Side chains at the interface of a NADAR domain minibinder

The target is a NADAR domain-containing protein from Deinococcus: MTLPVYFYRTAHPFSNFHPSFFTADGVTYHTAEQYLMARKAQCFGDEERLTAILAAPTPDECKRLGRLVTPYDNAVWEAKRFEVALDMLRLKFGQNPKLRTVLLETGDAPLVEASPSDRIWGIGYREDDAEANRARWGQNLLGLALEQVRAEFRGQLG

The starting design is a 66-residue minibinder: QKTIEEMLYDMIAATEKDYRKAYKAHKAGKYEPSESFPAMGPETFLENLRETIQVPKDHLAEVLAQ

Backbone model:
């Protein structure tokens, strides 16, 4: 049984806020967060937010702009966001060999975003509180997507 | 269109601006956590912000050392 690898904040390579340059369709993204928010704006045809997100210098600004995407339908985004996250992580770790090595070195450990404020991408708890609150964890979609992409890259090595 | 170097300079500058704003808010007793840095004590927040700016600075140093 392998202990979870908890991650949170910009300094951690698994965070969507970690600088991680990759190119898709001729556009270079500075972070996974910029890509995720750009795909959200595209999903709903919000060209104004898309242009602003692609020009935003930080992932925090990209996230703020992503909350302004309109028109917005939560059910539509919920149905798409995990697949978008897989695309995002394939690009991030496919184009950044040092980051890919860090991901593969986690072996089979569960990957858990210990964000106290995000119950969708993370678990809604800091690392210090995580195990005591296991029954109340959020969805941890980022952790699950990382685990899937890790498995995909491991298969390529075989 | 921007190069990775230009994007890192932009990220560093914007992060420094956010750091100065957070520092002023902290001194004024008006600190508000962002979604990137959820509610925590002022010292922990400022430490996290300093670490955040160091990450893109380290990347830039790698780019410049090529």
């Amino acid at each position: 049984m392998t202990l979870p690898v908890y991650f949170y904040r910009t300094a951690h390579p698994f965070s969507n806020f970690h600088p991680s340059f990759f190119t898709a369709d001729g556009v270079t993204y500075h972070t996974a967060e910029q890509y995720l928010m750009a795909r959200k704006a595209q999903c709903f045809g919000d060209e104004e937010r898309l242009t602003a997100i692609l020009a935003a210098p930080t992932p925090d600004e990209c996230k703020r702009l992503g909350r302004l995407v309109t028109p917005y339908d939560n059910a539509v985004w919920e149905a798409k966001r995990f697949e978008v996250a897989l695309d995002m992580l394939r690009l991030k770790f496919g184009q950044n060999p040092k980051l890919r090595t860090v991901l593969l070195e986690t072996g089979d450990a569960p990957l858990v975003e210990a964000s106290p404020s995000d119950r969708i991408w993370g678990i809604g708890y800091r690392e210090d509180d995580a195990e005591a609150n296991r029954a109340r964890w959020g969805q941890n979609l980022l952790g699950l997507a990382l685990e899937q992409v890790r498995a995909e890259f491991r298969g390529q090595l075989g | 269109q921007k190069t990775i170097e230009e994007m890192l300079y932009d990220m560093i500058a914007a992060t420094e601006k956010d750091y100065r704003k957070a520092y002023k808010a902290h001194k004024a007793g008006k600190y508000e956590p962002s979604e990137s840095f959820p509610a925590m004590g002022p010292e922990t927040f400022l430490e996290n912000l300093r670490e955040t700016i160091q990450v893109p600075k380290d990347h830039l140093a790698e780019v410049l050392a090529q």

The site on the target is made mostly of loops, with nonpolar residues such as F17, P19 and F21 and charged ones such as R9, bordered by helices carrying D60, R67 and K98. The binder's first helix runs from target F21 toward D60, its connecting loop lies by target Y8, R67 and P116, and its second helix passes target R9, P19 and K98.

Every structure here, and every gain, loss or tie in binding, is a computational estimate rather than a measurement. Each round makes substitutions in the incumbent, the best binder so far, and is judged against it.

Q: What does M7F+L8D do in the first helix?

A: The variant is predicted to bind much more weakly. In the starting design, binder M7 rests against target F21, T28 and H30, and binder L8 also leans on F21. The variant cannot be placed reliably on the target, so its contacts are unknown. A charged aspartate beside a phenyl ring is probably costly, and a rigid phenylalanine may not fit where flexible methionine does, but the effects cannot be separated. The starting design stays.

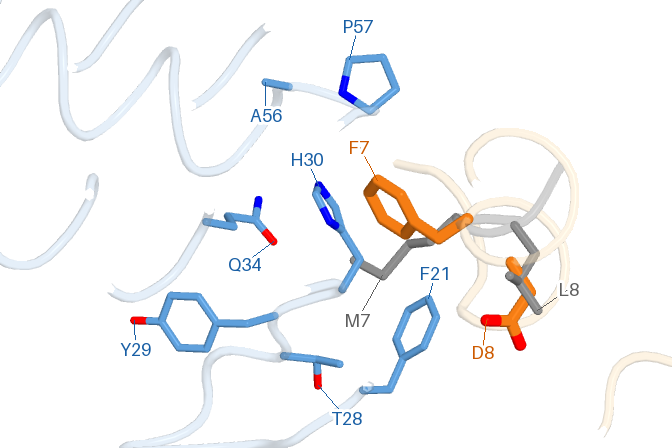
M7F+L8D near target F21, T28 and H30, with old side chains in gray, new ones in orange and target residues in blue. Here and below, any dashes link polar atoms that lie close in one sampled model; the description keeps to bonds found in a majority of the models.

Q: How does D18M+F45Y, one substitution in each helix, fare?

A: It is expected to help, and becomes the incumbent. Binder D18 sits close to target D60, negative charge against negative charge, whereas the neutral M18 packs against that residue. Position 45 makes no lasting target contact as either phenylalanine or tyrosine. Elsewhere, binder F37 settles onto target Y8 and F17, while binder E35 loses its salt bridge to target K63. Relief of repulsion is a plausible explanation, although neither substitution is tested alone.

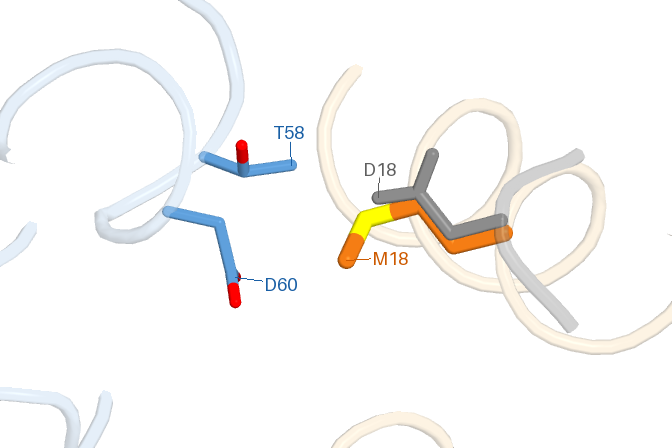
D18M beside target T58 and D60.

Q: What about H59Q, toward the end of the second helix?

A: This design is predicted to bind more tightly. In the incumbent, binder H59 only grazes target P19 and F21, while Q59 forms a hydrogen bond to the backbone of P19. Glutamine's flexible side chain may present a donor at a better angle than the histidine ring does. H59Q is carried forward alongside D18M+F45Y.

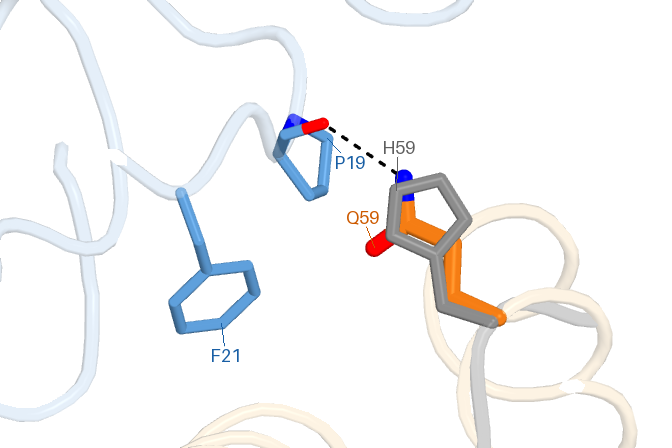
H59Q with target P19 and F21.

Q: Does E35D, in the connecting loop, make a difference?

A: It is expected to hurt, and is dropped. Binder E35 holds target R67 through a salt bridge and a backbone hydrogen bond, but D35 has no steady partner. Its neighbour S36 also loses hydrogen bonds to target D60 and K63. Aspartate has the same charge on a chain one carbon shorter, which suggests that reach, or the loop shape that goes with it, matters here.

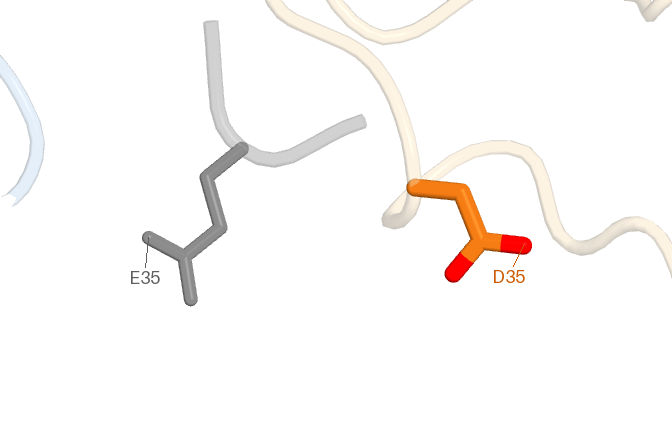
E35D, with the old binder laid onto the new pose and no target residue near enough to draw.

Q: What happens with L8V in the first helix?

A: Predicted binding is far weaker, so leucine stays. Both side chains touch target F21, but with valine the binder shifts its position, and binder S36 and F37 lose contact with target F17 and Y8, respectively. Valine is shorter, branches close to the backbone and is less suited to helices. The binder may have to move to keep it against F21, at the loop's expense.

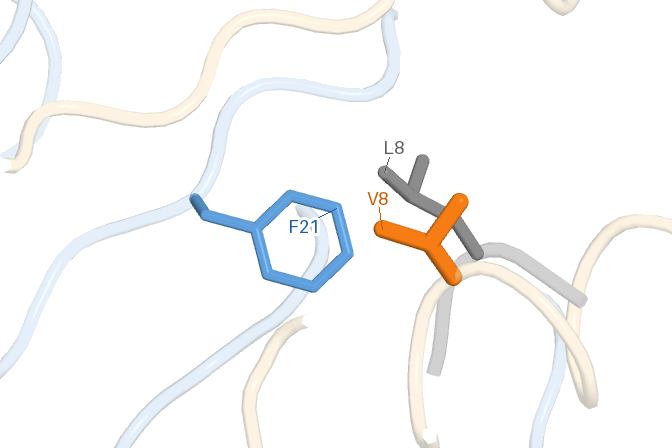
L8V next to target F21.

Q: How does the loop substitution A39H compare?

A: The computed outcome is about the same. Binder A39 lies against target P116, and H39 keeps that contact while extending to S117. Meanwhile, binder S36 loses its backbone hydrogen bond to target K63. There seems to be room for a ring here but no net reward for it, and the incumbent keeps alanine.

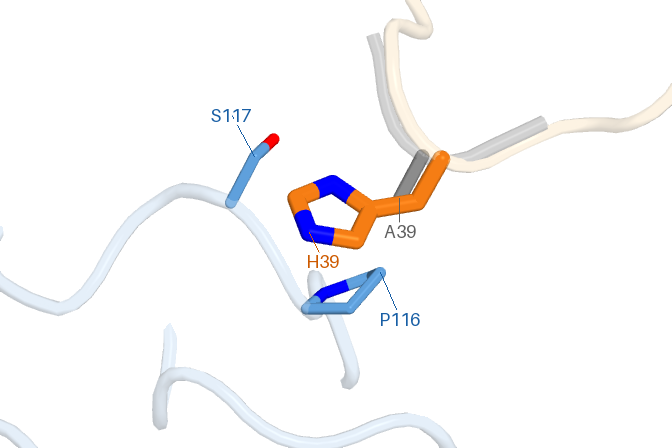
A39H alongside target P116 and S117.

Q: What comes of Q1D+E62K, at opposite ends of the binder?

A: The pair is expected to hurt badly and is set aside. Binder Q1 hydrogen-bonds to target T28, and binder E62 forms a salt bridge with target K98. Neither replacement keeps a stable contact, and the bridge from binder E35 to target R67 goes too. Putting a positive charge near K98 is a likely liability, though this round does not isolate it.

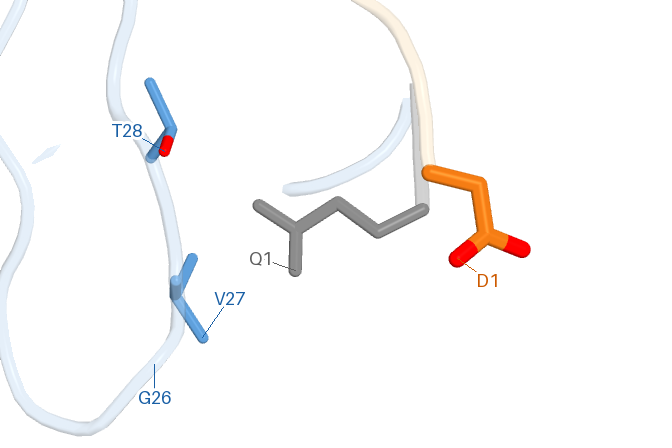
Q1D near target G26, V27 and T28.

Q: And Q1R+E47V, at the N-terminus and in the second helix?

A: This variant is predicted to bind more weakly, leaving the incumbent in place. Binder R1 gives up the hydrogen bond to target T28, and V47 cannot make the salt bridge that E47 forms with target R9. Neither finds another partner, and binder S36 slips from target F17, D60 and K63. Losing an acid beside R9 could explain the result, but the new arginine may contribute.

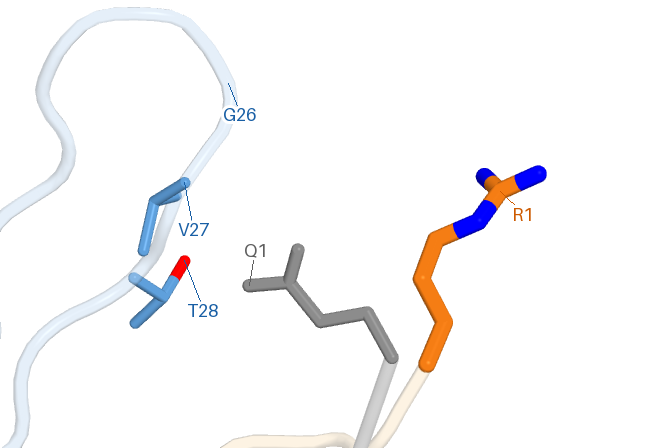
Q1R with target G26, V27 and T28.

Q: What does E47W+E51Q do in the second helix?

A: Much weaker binding is predicted, and neither substitution is kept. Binder E47 and E51 sit a helical turn apart, both forming salt bridges with target R9. Once they become a bulky aromatic and a neutral amide, no dependable bound arrangement emerges. The natural inference is that R9 favors negative charge nearby, although tryptophan's size could also interfere.

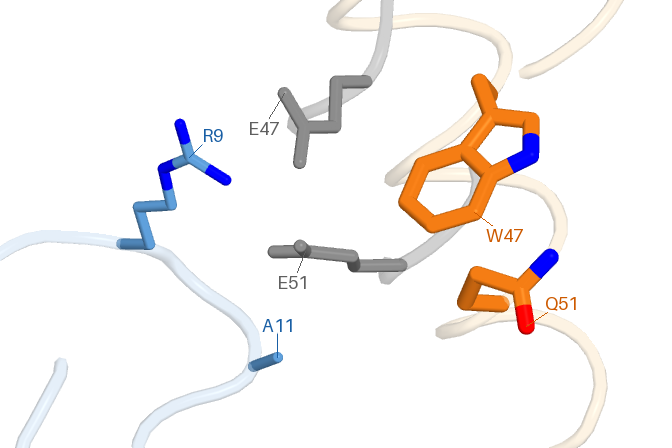
E47W+E51Q near target R9 and A11, with the variant laid onto the earlier design's pose.

Q: What is the effect of Q1E alone?

A: It is expected to make little difference. The hydrogen bond from binder Q1 to target T28 disappears, and E1 makes no regular contact in its place. Chain ends are often mobile, so that bond may be worth little. Tolerance of an acid here also points toward E62K as the larger problem in Q1D+E62K. Glutamine stays.

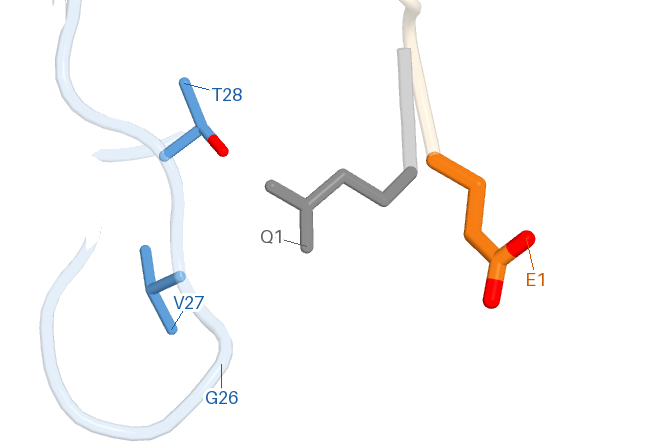
Q1E beside target G26, V27 and T28.

Q: How about Q1T at the same position?

A: Predicted binding is essentially unchanged, as is the incumbent. The small, neutral threonine also lets go of target T28 without gaining anything else. Since both an acidic and an uncharged replacement can shed this hydrogen bond, it appears dispensable.

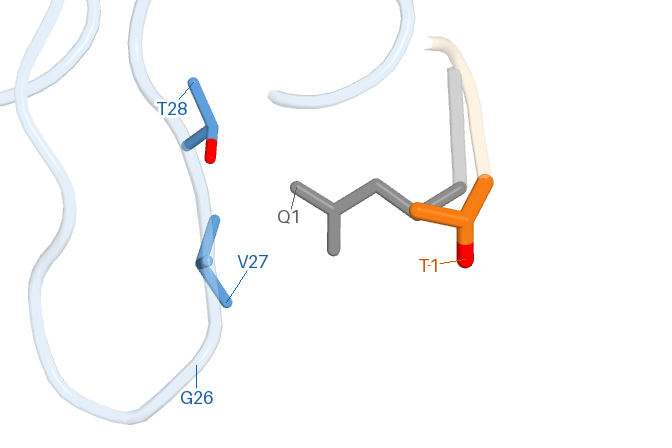
Q1T alongside target G26, V27 and T28.

Q: What follows from E51L in the second helix?

A: The design is predicted to bind far more weakly and is discarded. Leucine cannot reproduce the salt bridge between binder E51 and target R9, and the modelled complex is too uncertain to read new contacts from. Binder E47 is still present but apparently cannot compensate. A nonpolar side chain seems poorly suited to this charged part of the site.

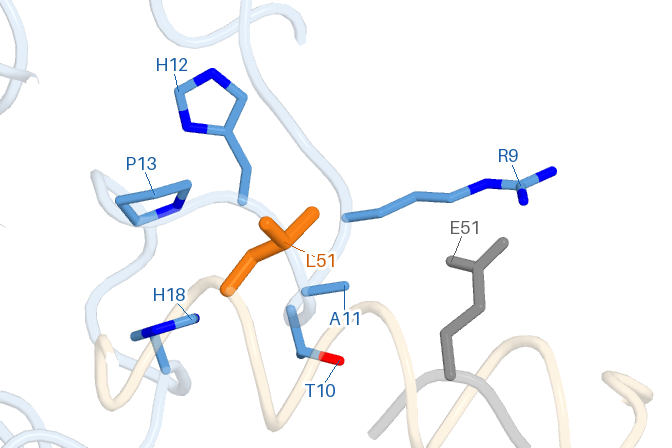
E51L near target R9, T10, A11 and H18, with the variant laid onto the earlier design's pose.

Q: And E47Y, one turn earlier?

A: It is expected to hurt greatly, so E47 remains. Tyrosine removes this position's salt bridge to target R9, and the variant has no trustworthy placement on the target. Every replacement tried at 47 removes the charge and belongs to a lower-ranked design. The valine-containing variant suffers less than those with aromatic rings, so bulk may add to the penalty.

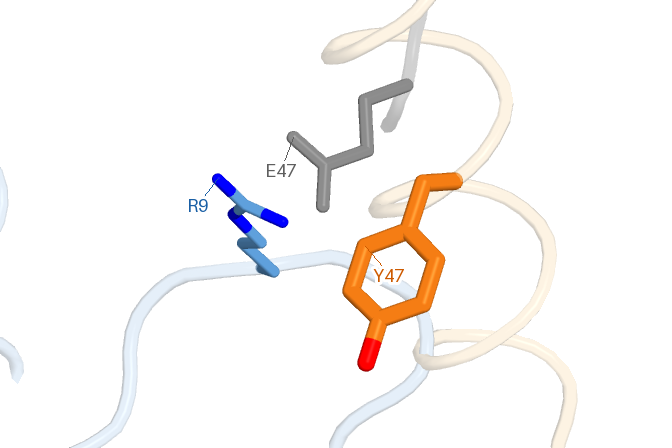
E47Y beside target R9, with the variant laid onto the earlier design's pose.

Q: How does T52N, in the middle of the second helix, turn out?

A: The prediction is roughly a tie. Binder T52 both packs against target T10 and hydrogen-bonds to it, while N52 keeps only the hydrogen bond. In the loop, binder E35 trades its salt bridge with target R67 for one with R64. Either small polar side chain seems adequate at 52, and threonine is retained.

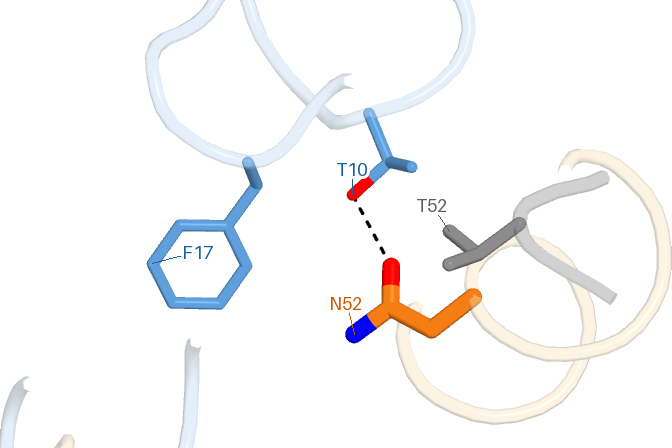
T52N with target T10 and F17.

Q: What does P56L do farther along that helix?

A: Tighter binding is predicted, and this variant becomes the incumbent. Both proline and leucine sit against target P19. Elsewhere, binder M11 moves from target P19 to F21 and binder E47 adds packing against target R9, while binder S36 and T52 each lose a hydrogen bond. These exchanges do not clearly explain the gain. Proline lacks the backbone NH that helices use for hydrogen bonding, so leucine may steady the helix while preserving a nonpolar contact.

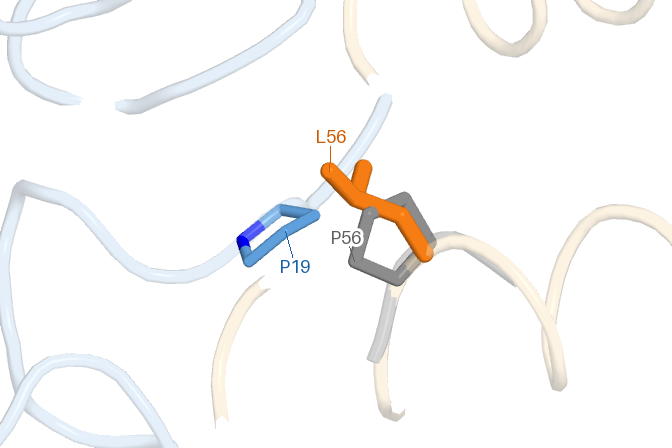
P56L next to target P19.

Q: How does E51D compare with this incumbent?

A: It is expected neither to help nor to hurt appreciably, and is not adopted. The shorter D51 loses the salt bridge to target R9 and just brushes target A11, while binder E47 loses its packing against R9. Set beside E51L, this suggests that negative charge or polarity at 51 matters more than the direct bridge, though the two are tested on different incumbents.

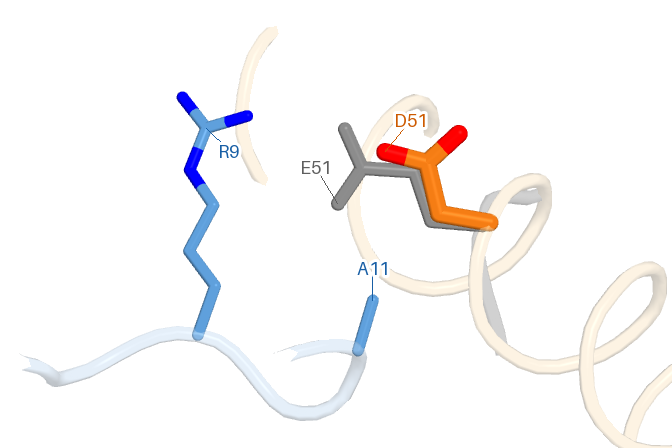
E51D near target R9 and A11.

Q: What about M18N+V55I, one in each helix?

A: Computed binding stays about level, and the incumbent stands. Binder M18 rests on target D60, whereas N18 only skims T58. Binder I55 covers the same target residues as V55, namely A11, H18 and P19. Unless the substitutions offset each other, position 55 accepts a slightly larger side chain, and avoiding negative charge at 18 may matter more than methionine's packing.

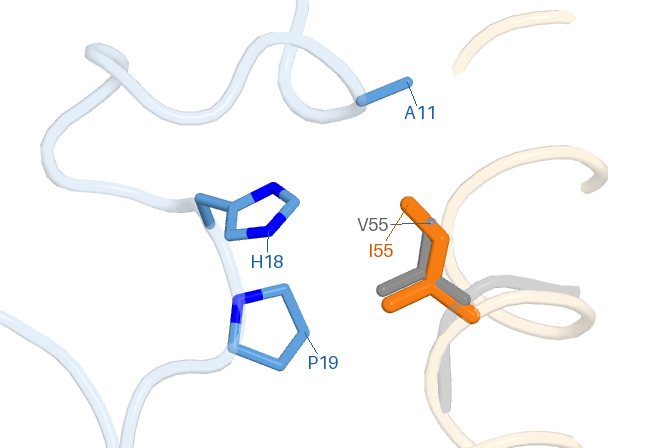
V55I with target A11, H18 and P19.

The best design overall carries D18M+F45Y+P56L+H59Q and is predicted to bind much more tightly than the start, with a confidently modelled interface: QKTIEEMLYDMIAATEKMYRKAYKAHKAGKYEPSESFPAMGPETYLENLRETIQVLKDQLAEVLAQ

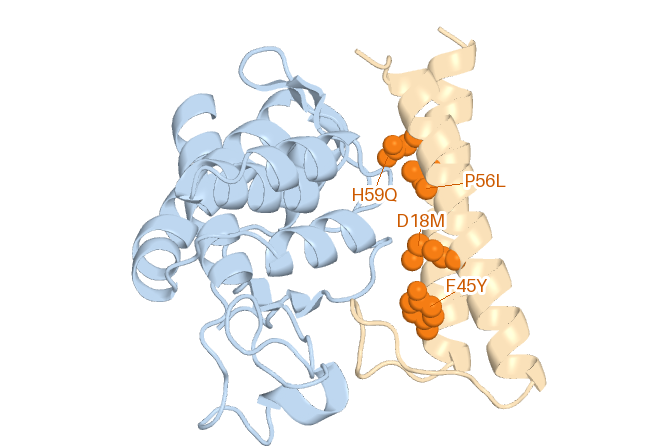
The final complex, with the target in pale blue, the binder in pale orange and side chains that differ from the start as orange spheres.

The predictions favor a binder that covers target F21 with nonpolar side chains and meets target R9 with acids. Binder I4, M7, L8 and M11 supply the cover, with leucine strongly preferred to valine at 8. Binder E47 and E51 supply the charge, with aspartate tolerated at 51. Around target P19, they favor nonpolar residues at binder positions 55 and 56, leucine over proline at the latter, and a glutamine at 59 that reaches the target backbone.

At the edges, the favored pattern is glutamate at binder position 35 near target R67 and, on the less direct evidence of paired substitutions, an acid at 62 near target K98 and a neutral residue at 18 near target D60. Binder positions 1, 39 and 52 allow some variation. The predictions argue against nonpolar or aromatic replacements for the acids facing R9, against shortening binder L8 or E35, and probably against placing like charges across the interface.